# Nanobody designs against the mini-circle protein from Actinomycetes

Target sequence: MMGIQVQGTAVDVERAALLRTLEEMRGNVRYTVRNLTDEQADQRTTASELCLGGVVKHLARGERHWIRFILDGDPGIDYADPQVLAGHLESMRMQEGETLAGLLAEYGETAQETERVVHGLPDLEVNQKLPSAPWWPEDAWWTARDVLLHLIAETAQHAGHCDIIRETLDGQKTMG

Starting nanobody, numbered sequentially along the chain: EVQLVESGGGLVQAGGSLRLSCVASGITISGKLMAWYRQPPGNERDWVATILRDSTYYADSVKGRFTVSRDNAKNTLYLQMNSLEPEDTATYYCWDVLDDIWGQGTLVTVSS

Binding was never measured; all structures and effects described here are computational predictions.

Design 1. The binder mutations are Y57F in CDR2 and L98T in CDR3. Y57 rests on target P122, while L98 lies against target R68, L71 and E113 and hydrogen-bonds through its backbone to R116. What the pair does, basically, is cut predicted binding sharply. No reliable pose emerges. The short threonine may give up leucine's packing, though the lost tyrosine hydroxyl could also matter.

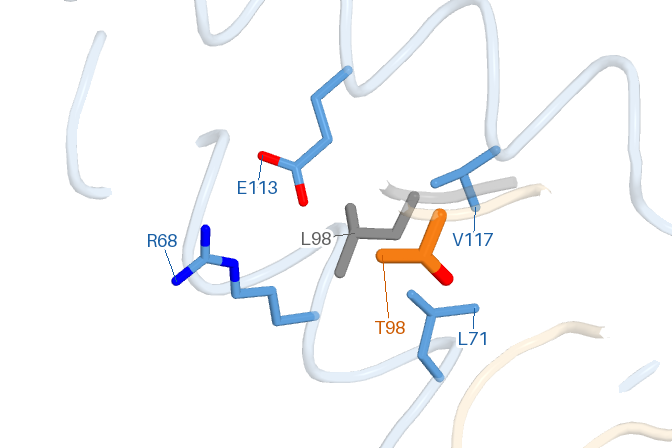
L98T near target R68, L71, E113 and V117, with the old side chain gray, the new one orange and target residues blue. Throughout, dashed lines are the polar contacts of just the one model drawn; the text follows the consensus of the predictions, so the two can differ.

Design 2. L33F in CDR1 and L52G in CDR2 replace two binder leucines that touch target L71. The annotation for this binder is much worse predicted binding. Its placement is uncertain. Glycine removes a side chain from beside L71, and a rigid phenyl ring may fit poorly at 33.

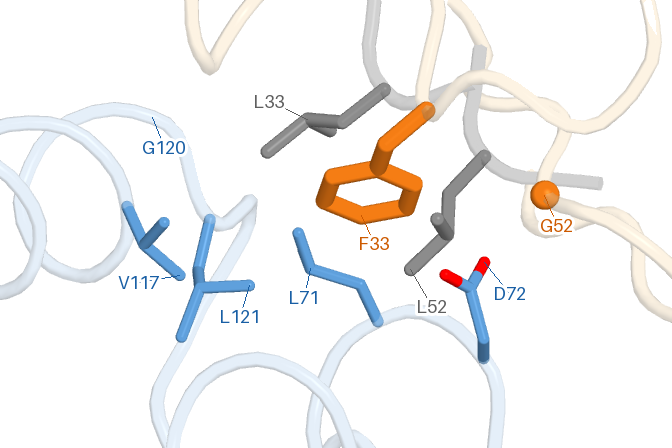
L33F and L52G near target L71, D72, V117 and L121.

Design 3. L33G and L52P change the same binder leucines on target L71. With these mutations, predicted binding comes out far weaker than for the working design, still the starting sequence. The complex is not modelled reliably. Glycine probably leaves L71 less covered, and proline may distort CDR2.

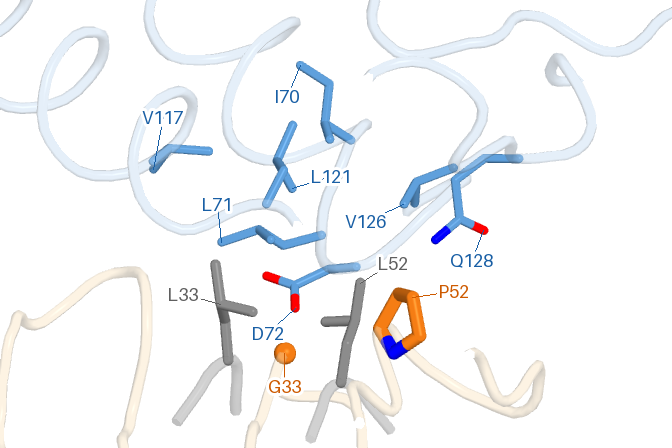
L52P and L33G near target I70, L71, V117 and V126.

Design 4. L52M and V97M put methionines where the binder touches target L71 and, from CDR3, G120. Computationally, this binder compares very unfavorably with the working design. There is no dependable pose to explain why. Both positions stay hydrophobic, so side-chain shape may be the problem.

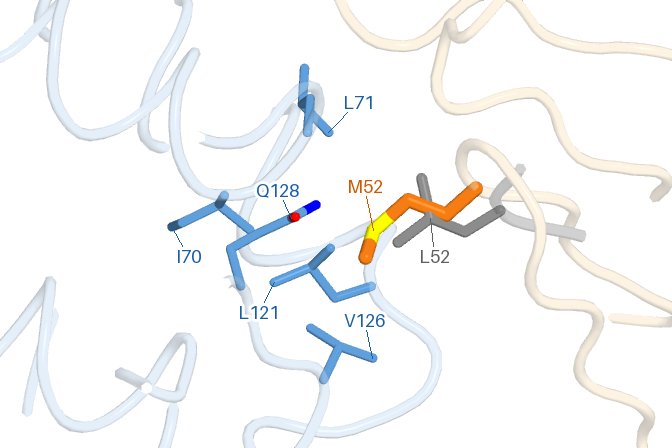
L52M near target I70, L71, L121, V126 and Q128.

Design 5. Y57W enlarges the binder ring on target P122, and L98R replaces the leucine against target R68, L71 and E113. The variant's predicted affinity increases, and it becomes the working design. W57 reaches target V126 as well as P122. R98 keeps the leucine's contacts, adds target V117 and forms a salt bridge with D72, although it sits near the like charge of R68. Binder V97 loses touch with target G120. The broader ring and the salt bridge plausibly outweigh these costs, but their shares cannot be separated.

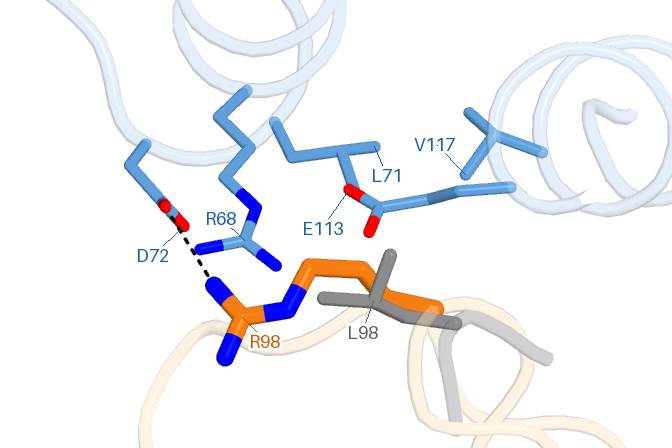
L98R near target R68, L71, D72, E113 and V117.

Design 6. The mutations are R53E in CDR2 and D100E in CDR3. In the working design, binder R53 hydrogen-bonds to the backbone of target I70, L71 and N127, and D100 lies against target R116. The read on this pair is a large predicted loss in affinity. No trustworthy pose results. Glutamate cannot donate hydrogen bonds to backbone carbonyls as arginine does, which makes R53E the likelier cause, though the longer acid at 100 may contribute.

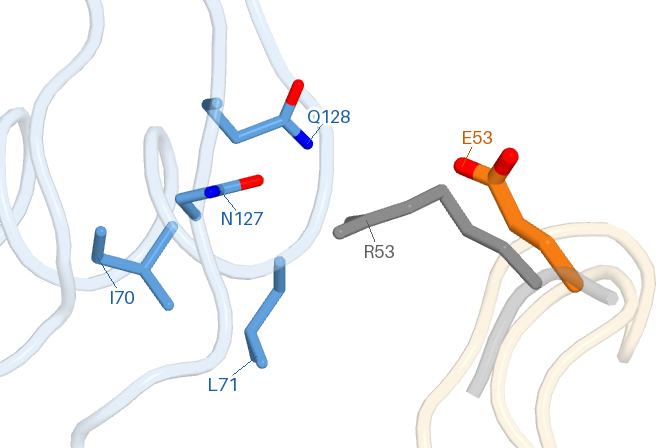
R53E laid onto the working design's pose, near target I70, L71, N127 and Q128.

Design 7. L33M changes a binder residue touching target L71 and L121. V97I enlarges one that contacts target R116, including through a backbone hydrogen bond. What these mutations do is boost predicted binding, and both enter the working design. M33 extends to target P122 and V126, while I97 packs against L71 and V117 and keeps the backbone bond. Binder W47 and T50 also settle onto P122. Binder R53 trades its bonds to target I70 and L71 for one to Q128, and R98 leaves E113. Fuller coverage of the hydrophobic surface between the target's L71 helix and P122 loop probably explains the gain.

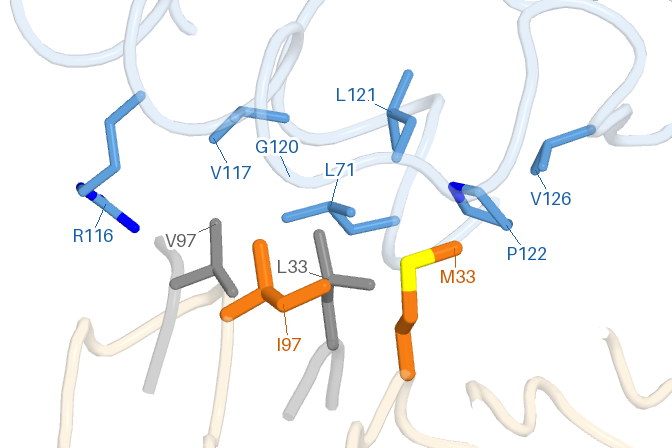
L33M and V97I near target L71, R116, V117, L121, P122 and V126.

Design 8. R53Y replaces the binder arginine bonded to target Q128 and the N127 backbone, and I97L alters the side chain on target L71 and V117. This binder is annotated as binding far worse in the prediction. Y53 only grazes target D72 and Q128. L97 keeps L71 and the backbone bond to R116 but swaps V117 for G120, and binder W102 picks up target M2. Losing the arginine's hydrogen bonds is the most evident cost, although the altered packing could add to it.

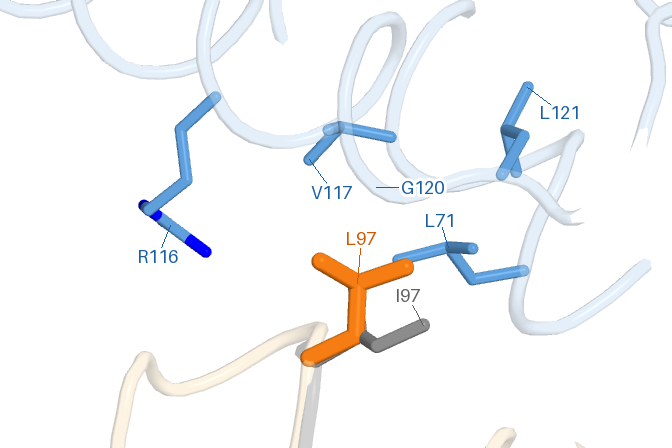
I97L near target L71, R116, V117, G120 and L121.

Design 9. L52I is paired with R53Y. Binder L52 now only skims target I70, L71, V126 and Q128, while R53 bonds to N127 and Q128. With this pair, modelled binding comes out much weaker than for the working design. The pose is unreliable. The mutation shared with design 8 points toward a need for arginine at 53, without clearing isoleucine at 52.

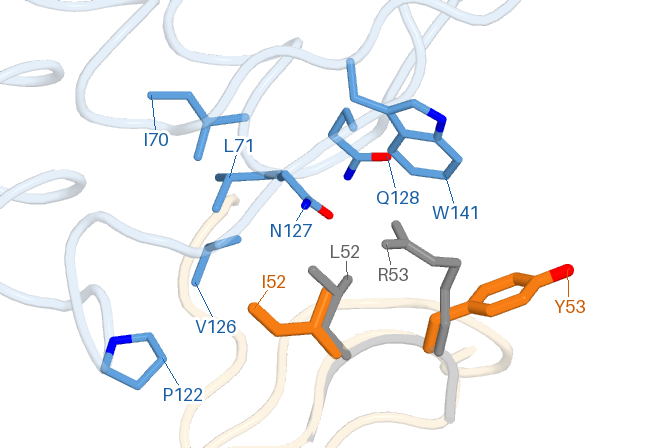
R53Y and L52I laid onto the working design's pose, near target I70, L71, V126, N127 and Q128.

Design 10. W95Y, I97R and D100Y all fall in CDR3. Binder W95 rests on target R116 and G120, I97 contacts L71 and V117, and D100 forms a salt bridge with R116. Computationally, the triple mutant binds far less favorably than the working design. It has no well-defined placement. Likely costs are the removed salt bridge and a positive charge pushed onto a hydrophobic patch beside target R116.

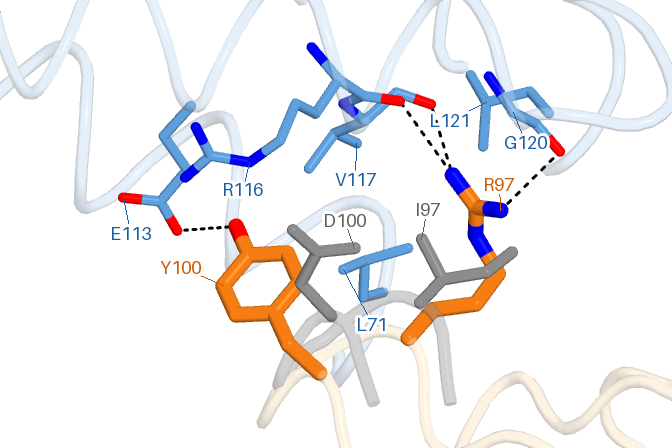
I97R and D100Y near target L71, E113, R116 and V117.

Design 11. R53I, R98K and D100P replace the binder residues that bond to target N127 and Q128, to D72, and to R116, respectively. The variant's predicted affinity decreases steeply. No convincing complex forms in the model. Isoleucine and proline cannot supply the old polar side-chain bonds, which could be reason enough. Lysine keeps the charge at 98, and its own effect is unknown.

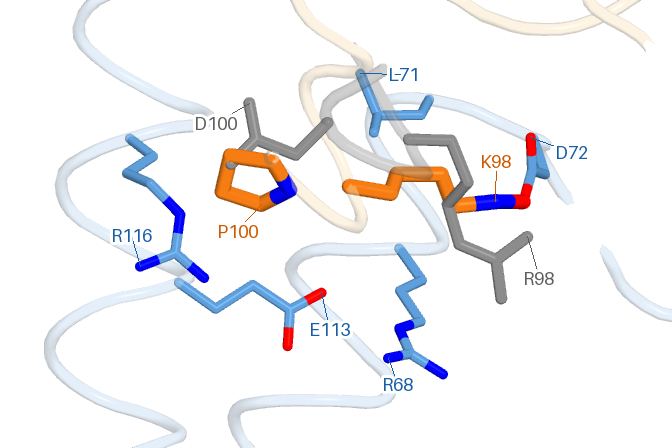
R98K and D100P near target R68, L71, D72 and R116.

Design 12. G31N in CDR1 accompanies two reversions, M33L and W57Y. Binder G31 has no steady contact, M33 spans target L71, L121, P122 and V126, and W57 covers P122 and V126 and hydrogen-bonds to D123. The likely result, as computed, is a large loss in affinity. N31 finds no lasting partner, L33 keeps only L71, and Y57 keeps only P122. The pose shifts: binder W47 and T50 leave P122, and R53 gives up Q128 for the L71 backbone. New CDR3 contacts with target R116 apparently cannot offset the weaker hold on the loop.

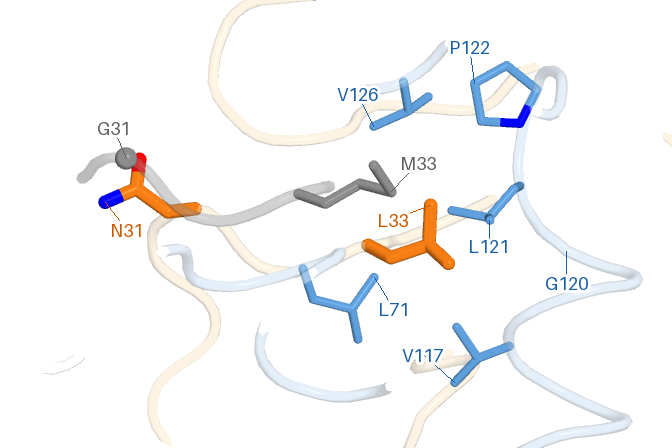
M33L and G31N near target L71, L121, P122 and V126.

Design 13. The mutations are L52Q and A59Y in CDR2 and W95Y in CDR3. Binder L52 sits loosely by target I70, L71, V126 and Q128, A59 has no steady contact, and W95 lies on R116 and G120. What this set does is strengthen predicted binding, so it becomes the working design. Q52 hydrogen-bonds to the backbone of target I70 and L71, Y95 bonds to R116, and R53 gains a further bond to N127. Y59 makes no steady contact. Turning loose or nonpolar contacts into hydrogen bonds probably helps, though no single mutation can be credited. It also suggests that W95Y was not the main liability in design 10.

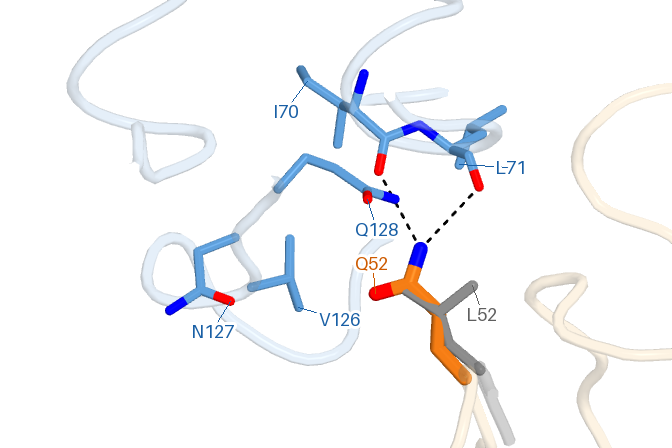
L52Q near target I70, L71, V126, N127 and Q128.

Design 14. M33L and R53L substitute leucines for the binder methionine spanning target L71, L121, P122 and V126 and the arginine bonded to N127 and Q128. The annotation here is worse predicted binding than the working design. L33 again touches only L71, and L53 has no steady partner. Binder I97 gains contact with target V117 and G120, seemingly too little to replace the lost packing and hydrogen bonds.

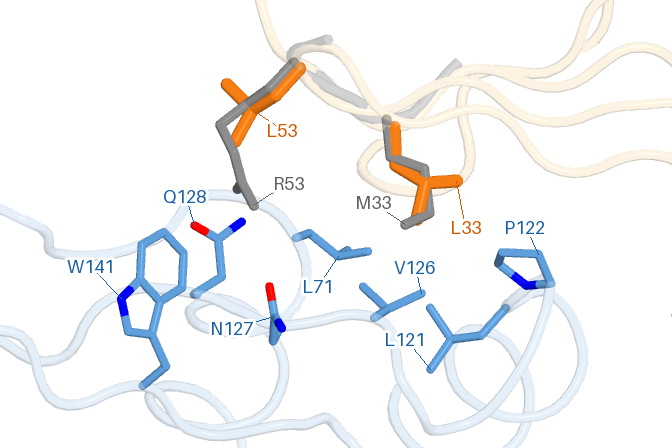
M33L and R53L near target L71, L121, P122, V126, N127 and Q128.

Design 15. T50D and Q52M change two CDR2 residues. Binder T50 touches target P122, and Q52 bonds to the I70 and L71 backbone. With these mutations, computed binding comes out far weaker than for the working design. The model gives no reliable pose. Methionine cannot make glutamine's hydrogen bonds, and aspartate probably pays a penalty for being buried against proline.

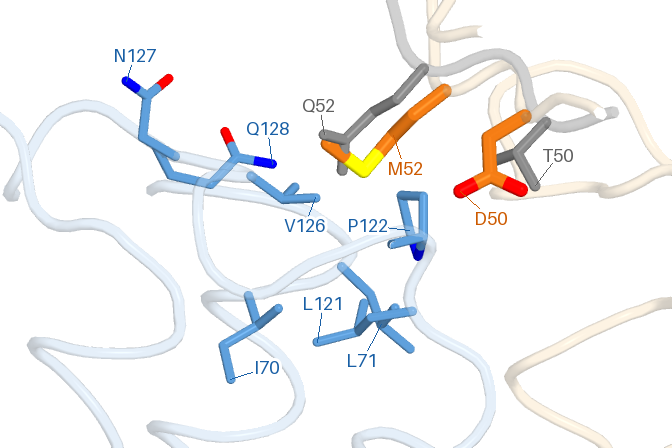
Q52M and T50D near target I70, L71, P122 and V126.

The best overall is design 13, which carries L33M, L52Q, Y57W, A59Y, W95Y, V97I and L98R. It is predicted to bind far better than the starting nanobody, with a confidently modelled interface.

Final sequence: EVQLVESGGGLVQAGGSLRLSCVASGITISGKMMAWYRQPPGNERDWVATIQRDSTWYYDSVKGRFTVSRDNAKNTLYLQMNSLEPEDTATYYCYDIRDDIWGQGTLVTVSS

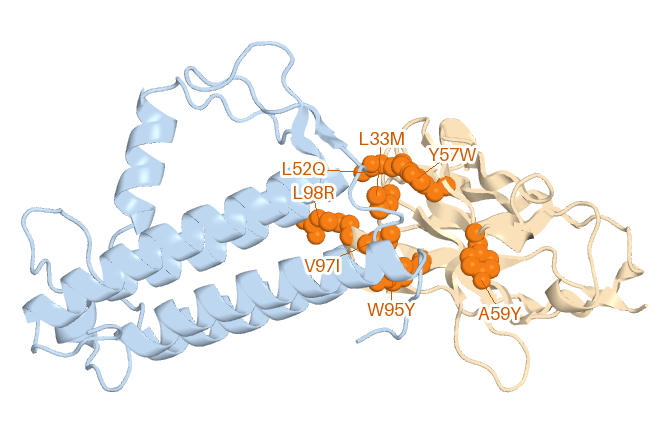
The final complex, with the target pale blue, the binder pale orange and side chains that differ from the start as orange spheres.

The predictions favor a binder that covers the hydrophobic surface running from target L71 to L121, P122 and V126. A long, flexible methionine at binder 33 spans it, with isoleucine at 97 on L71 and tryptophan at 57 on the loop, where it also bonds to D123. Binder W47 and T50 support P122, while framework Y37, W47 and W102 meet target I4 and V6.

Around that core, the predictions favor matched polar groups: glutamine at binder 52 for the target's I70 and L71 backbone, arginine at 53 for N127 and Q128, arginine at 98 for D72, and tyrosine at 95 and aspartate at 100 for R116. They disfavor replacing R53 or D100, returning 33 to leucine, and putting charge at 50 or 97. Every mutation was tried in combination, so these preferences for individual positions remain inferences.